The starting design is a nanobody (VHH) of 122 residues, and its target is the RQC P-site tRNA stabilizing factor from Clostridia, or possibly one domain of it. The model cannot place this binder on the target with any confidence. Every structure and every change in binding described here is computed, not measured.

Target sequence: MRLDKFLKLSRLIKRRTVAKEACDKGMVSVNGKVAKAGDILKVGDIIEIDFGTRVIKAEVLDLKEHALKEDAEKMYRLI

Starting binder: QVQLQESGGGSVQAGGSLKLSCAASGRPISRYSVGWFRQAPGQDREFVATIFKGGGTRYADSVKGRFTISRDNAKNTGYLQMNSLKPEDTAVYYCAADDVIIPLLMEDWDYWGQGTQVTVSS

Predicted starting complex, target first:
Amino acid sequence: MRLDKFLKLSRLIKRRTVAKEACDKGMVSVNGKVAKAGDILKVGDIIEIDFGTRVIKAEVLDLKEHALKEDAEKMYRLI
Amino acid sequence: QVQLQESGGGSVQAGGSLKLSCAASGRPISRYSVGWFRQAPGQDREFVATIFKGGGTRYADSVKGRFTISRDNAKNTGYLQMNSLKPEDTAVYYCAADDVIIPLLMEDWDYWGQGTQVTVSS
């Protein structure tokens, strides 16, 4: 699953275009390396998002697409 | 689903302080990121501060060091402490909420209060 799609589906970021822009600005890292919006995620990957005062860290738990908004929280674990 | 009601606005002299409240009902405020926005007469609504669902805060440059966003989950209420107020802080202040971890744009916020007027006289 593409990083920008995951960020949207997980509801870490609301819109895919905003997720892509965050990646383009270097705000998003995967496993300690600045990531591109098109990077392919694996279960167990660590995503870091830097939005100013704190870095948000999330472990990828599930890459299956969910139909329900409430299932978005099952896609990751905040560290 | 979550309803928001602002309070604590009013008139104050320049250099004064106010504390705004954003009372949430219908859902626990702990499930949301909370934002404060403001709109001066004849201007677009602008970002003031955010306290994120996952932790952390963000402030507009114009209010950094003067304003503090916080929340009390037990009281189901968000807060904006405004210190060293200036006439240019005069606006209607709006509370907003969204269940996204990082709402970045104004259109990312689904739930809004009706606003509370803040007037700062020189």

Residues are numbered sequentially along each chain, not by an antibody scheme. Each trial makes substitutions in the binder and is compared with the parent sequence, the best design so far.

Q: Suppose G56A in CDR2 and D110S in CDR3 are introduced. What happens to binding?

A: It is predicted to weaken. One substitution adds a methyl group and the other removes a charge, but neither design has a reliable placement, so contacts cannot explain the result.

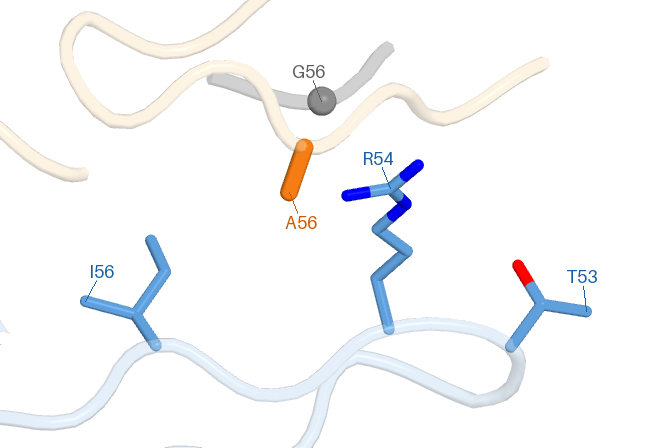
G56A near target T53, R54 and I56, with the old side chain gray, the new one orange and target residues blue. Dashes in these pictures mark polar contacts in a single prediction; the text follows the consensus of the predictions, so the two can differ.

Q: Does D98Y, in CDR3, damage binding to the target?

A: It does; predicted binding suffers. An aromatic ring replaces an acid, but with the pose still uncertain, no particular contact can be blamed.

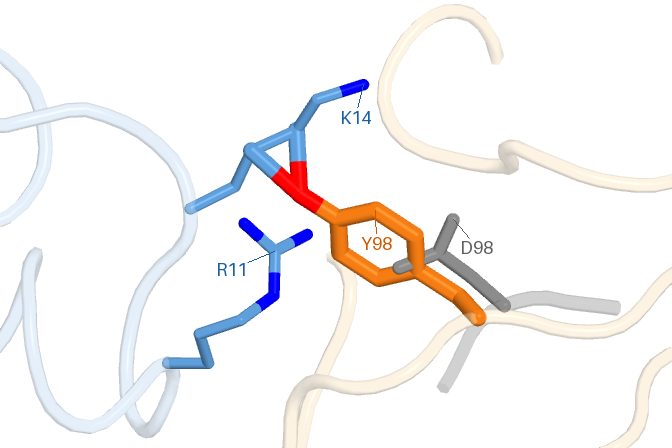
D98Y with target R11 and K14.

Q: What are G56S and E107D likely to do to binding?

A: Likely diminish it. Adding a hydroxyl in CDR2 and shortening an acid in CDR3 leaves the binder without a settled position. The starting design remains the parent sequence.

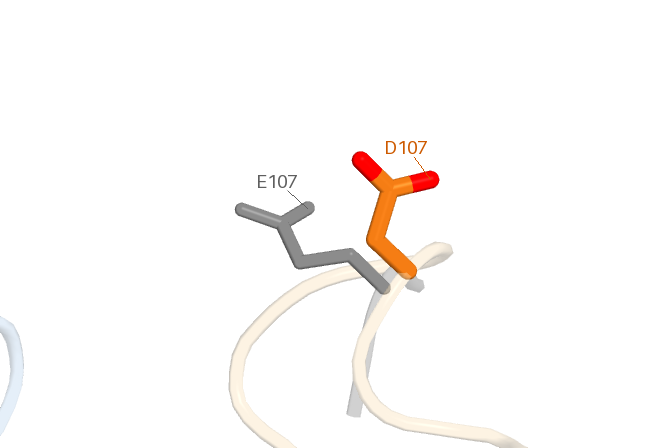
E107D, with the old binder laid onto the new pose and no target residue close enough to draw.

Q: Suppose I101M is swapped into CDR3. Is that an upgrade for binding?

A: Yes, a predicted upgrade, and it is carried forward. A credible pose now appears, in which binder M101 makes a backbone-to-backbone hydrogen bond with target R11 and rests against target L12 and I56. Flexible, unbranched methionine may fit this hydrophobic spot better than isoleucine, letting the backbones meet.

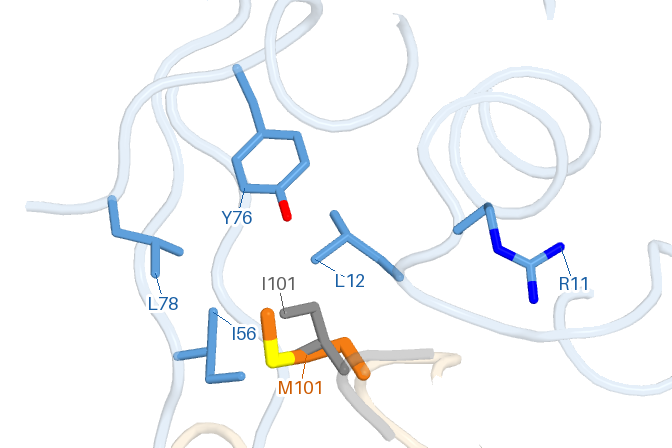
I101M among target R11, L12, I56, Y76 and L78.

Q: With D99N and D108N, does the binder become less sticky toward the target?

A: Yes, it is predicted to be far less sticky. In the parent sequence, binder D99 forms salt bridges with target R11 and K69. Binder D108 forms one with target R15, while lying against target K14 and hydrogen-bonding to it through backbone. Asparagine keeps the shape but drops the charge, and the pose becomes uncertain. Charge pairing probably matters, though the two losses cannot be separated.

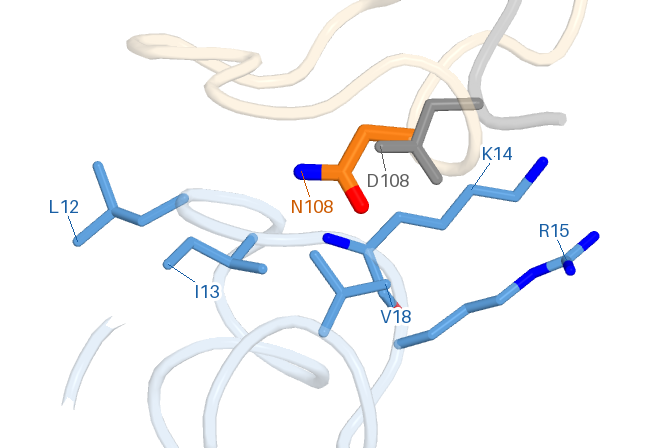
D108N with target L12, I13, K14, R15 and V18.

Q: Is the G55V, L104I variant predicted to improve on the parent sequence?

A: No, it is a step backward. Binder V55 leans on target R54, which glycine only grazes, and binder I104 keeps leucine's contact with target V18. Binder M101, however, loses touch with target I56. Either β-branched residue might distort its loop.

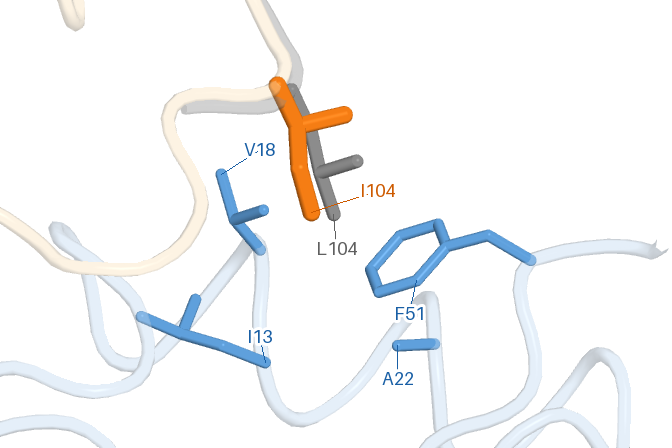
L104I with target I13, V18, A22 and F51.

Q: Suppose I102L and E107R are introduced into CDR3. What happens to binding?

A: It is predicted to improve, and both are kept. Binder L102 retains the backbone hydrogen bond with target L12 and the packing against target I49 and F51, but not I56. Binder R107 retains a backbone hydrogen bond to target R15, while giving up packing there and bringing like charges together. These contacts do not explain the gain, and neither substitution can be credited alone.

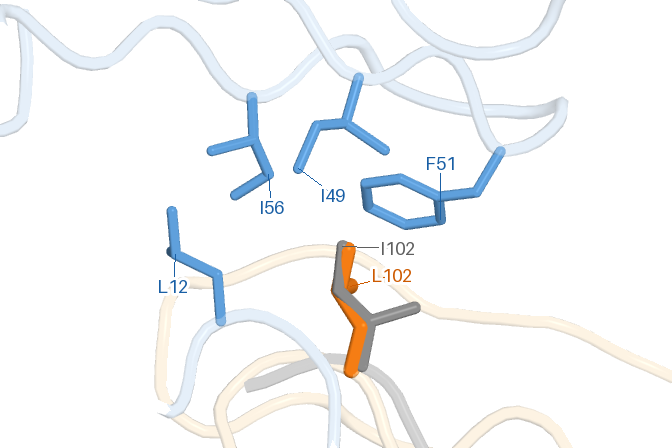
I102L with target L12, I49, F51 and I56.

Q: Do T57I and D108Q together damage binding?

A: They do; predicted binding suffers badly, and the binder no longer docks convincingly. In the parent sequence, binder T57 has a backbone hydrogen bond to target T53, and binder D108 touches target K14 and pairs with R15. Neutral glutamine cannot supply that salt bridge, which is a plausible cause, though T57I may contribute.

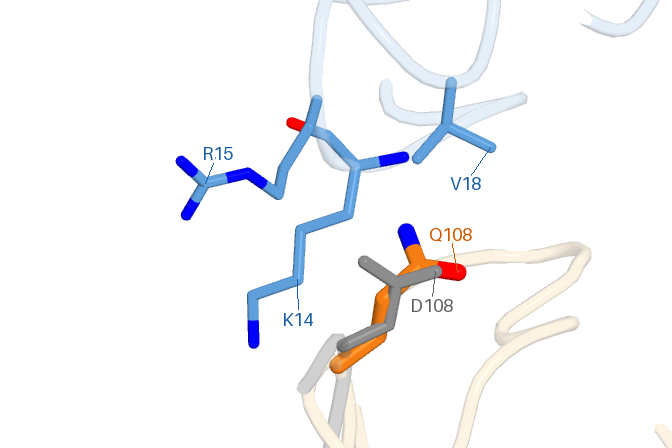
D108Q with target K14, R15 and V18.

Q: What is L104Y likely to do to binding?

A: Likely next to nothing, so leucine stays. Binder L104 contacts target V18, whereas tyrosine also reaches target M27 and F51 and hydrogen-bonds to K25. Binder R107 also settles against target R15. The added contacts bring no net gain, perhaps because fitting the larger ring has a cost.

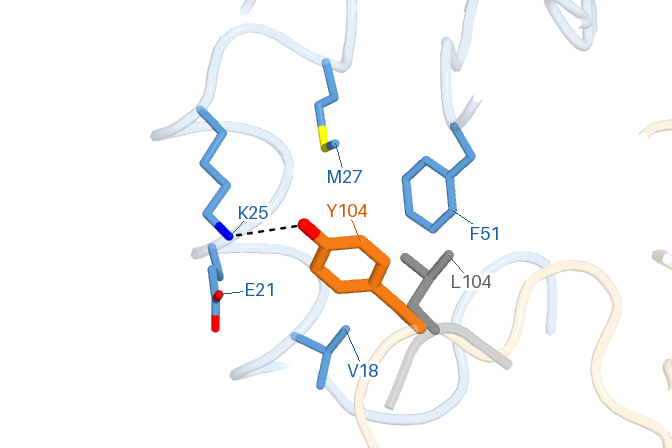
L104Y with target V18, E21, K25, M27 and F51.

Q: Suppose G56Y is swapped into CDR2. Is that an upgrade for binding?

A: Yes, a predicted upgrade, and it joins the parent sequence. Binder G56 only brushes target R54, while tyrosine lies against target F51, R54 and I56. A broad ring suits both hydrophobic side chains and the flat face of arginine. That coverage appears to outweigh losing binder T57's hydrogen bond to target T53.

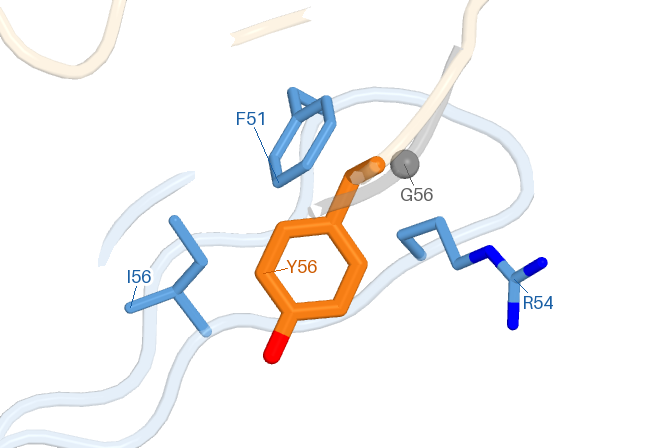
G56Y with target F51, R54 and I56.

Q: With F52V and Y56D, does the binder become less sticky toward the target?

A: Yes, much less sticky in the prediction. Binder V52 still touches target F51, but with a smaller side chain. Binder D56 keeps contact with target R54 and I56 and adds a salt bridge to R54, yet loses F51. Meanwhile binder L104 gains target F51, and binder L102, which reaches target I56 in this parent sequence, lets go of it. A salt bridge seemingly cannot make up for removing both aromatic rings.

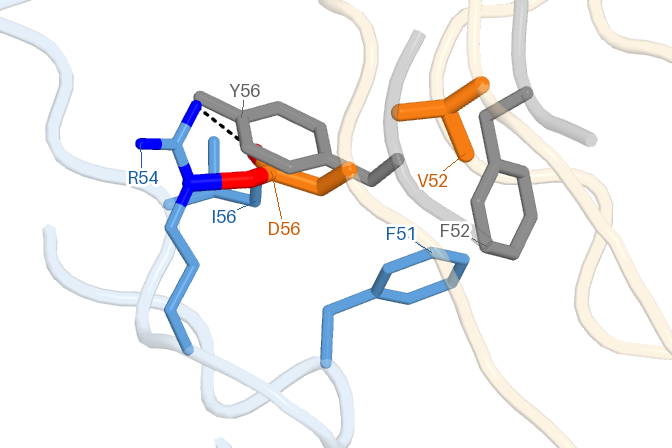
Y56D and F52V with target F51, R54 and I56.

Q: Is L104Y, made in the present parent sequence, predicted to be an improvement?

A: No, it is a large step backward. Binder L104 sits against target I13 and V18, and with tyrosine the model loses confidence in the pose. The only difference from the earlier, neutral trial is binder Y56. Each tyrosine reaches target F51 when present without the other, so together they may crowd that surface.

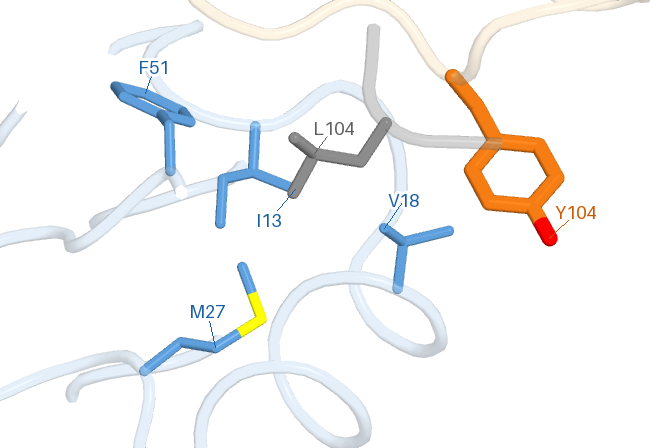
L104Y with target I13, V18, M27 and F51.

Q: Suppose G54H in CDR2 and L105E in CDR3 are introduced. What happens to binding?

A: It is predicted to improve, and both are carried forward. Binder H54 meets target I56, where glycine has no lasting contact. Binder E105 keeps leucine's contact with target V18, despite lying near the like-charged target E21. Elsewhere, binder K53 gains a salt bridge with target E73, and binder R107 nestles against target R15 and hydrogen-bonds to T17. The benefit may come from these neighboring adjustments.

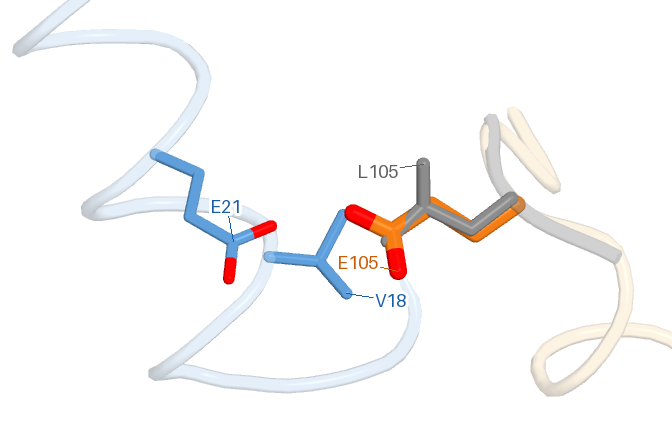
L105E with target V18 and E21.

Q: Does V100A, in CDR3, damage binding?

A: It does; predicted binding suffers. Binder V100 fits against target R11, I13 and K14, while alanine reaches only K14. Valine's extra methyl groups probably fill space along this target loop that alanine leaves empty.

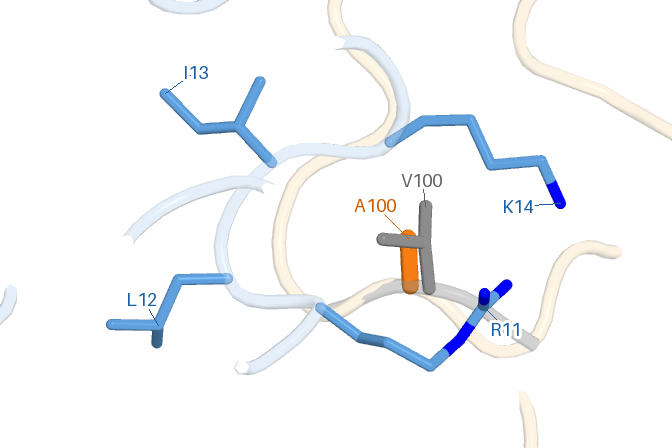
V100A with target R11, L12, I13 and K14.

Q: What is K53R, in CDR2, likely to do to binding?

A: Likely very little. Lysine and arginine both form the salt bridge with target E73, so either positive side chain seems to serve. The parent sequence keeps K53.

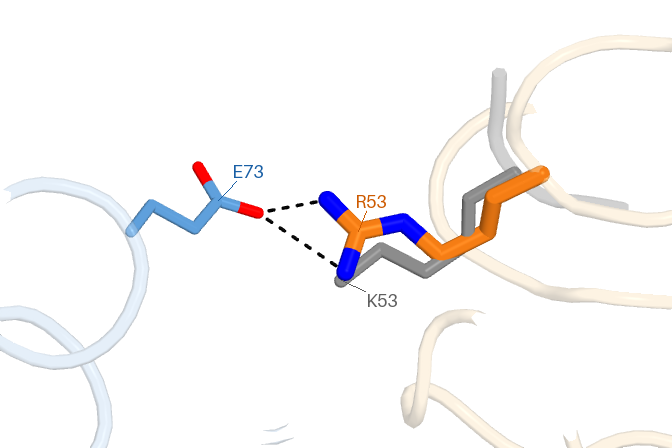
K53R with target E73.

Q: Suppose H54G is swapped in. Is that an upgrade for binding?

A: No, it is predicted to be more of a wash, and histidine stays. Restoring glycine removes this residue's contact with target I56 at no evident cost. That suggests the earlier gain from G54H and L105E owes more to L105E, although the contacts of binder E105 itself do not show why.

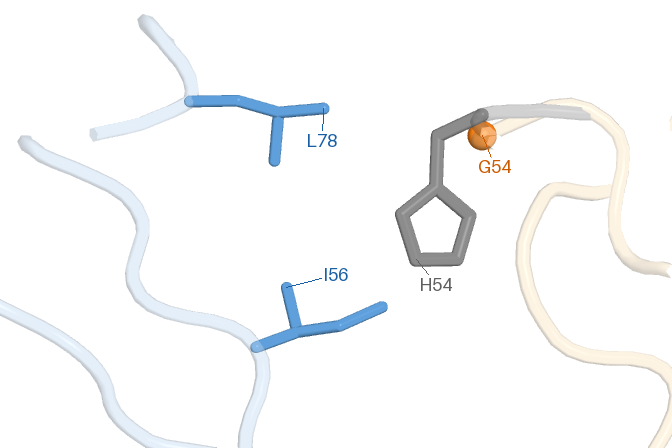
H54G with target I56 and L78.

Q: With M101E and D108P, does the binder become less sticky toward the target?

A: Yes, far less sticky by prediction, with no dependable pose. Glutamate brings a charge to where binder M101 rests on target L12 and bonds with the backbone of target R11. Proline removes binder D108's salt bridge to target R15 and constrains the loop. Either could be responsible.

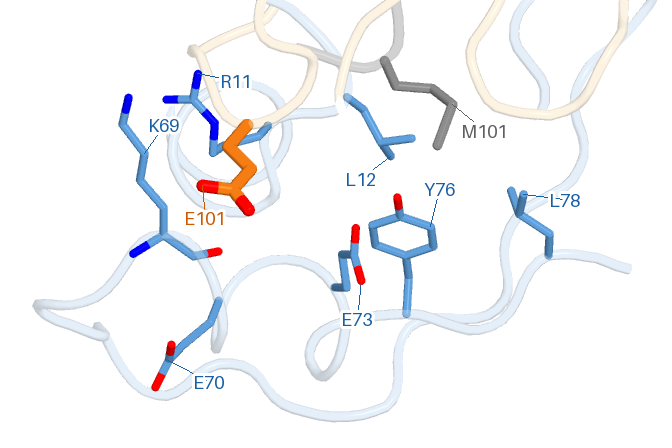
M101E, with the variant laid onto the earlier design's pose, near target R11, L12, K69, E73 and Y76.

The best design overall carries G54H, G56Y, I101M, I102L, L105E and E107R. It is predicted to bind far better than the start, and its modelled interface is confident.

Final binder: QVQLQESGGGSVQAGGSLKLSCAASGRPISRYSVGWFRQAPGQDREFVATIFKHGYTRYADSVKGRFTISRDNAKNTGYLQMNSLKPEDTAVYYCAADDVMLPLEMRDWDYWGQGTQVTVSS

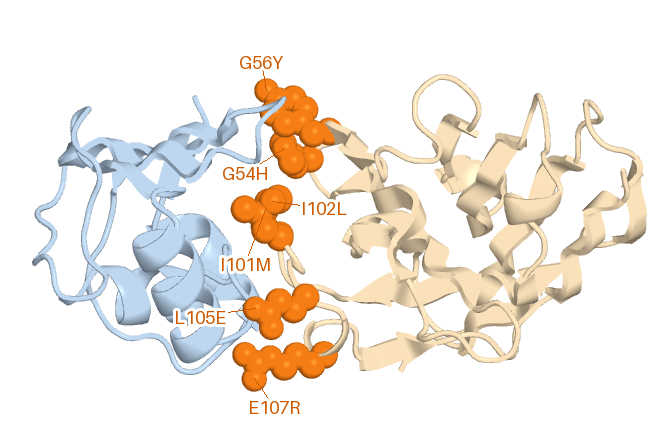
The whole final complex, with the target pale blue, the binder pale orange and side chains that differ from the start as orange spheres.

The predictions favor a CDR3 that runs along the target loop from R11 to R15. Binder M101 and L102 pair their backbones with target R11 and L12, and their hydrophobic side chains cover target L12, I49, F51 and I56. Binder position 100 does better with valine than alanine, and leucine at 104 suits target V18.

Acids answer the target's positive charges. Binder D98 and D110 pair with target K14, D99 with target R11 and K69, and D108 with target R15. Every variant replacing D108 fares far worse, although each carries a second substitution. Binder E105 and R107 belong to the favored design despite nearby like charges.

In CDR2, the predictions favor tyrosine at binder position 56, resting against target R54 in the final model, and accept lysine or arginine at 53 opposite target E73. Histidine and glycine do about equally well at binder position 54.

The changes to avoid are neutralizing the CDR3 acids, shrinking V100, removing the aromatic rings at binder positions 52 and 56 together, and combining Y104 with Y56. Extra contacts alone do not guarantee better predicted binding.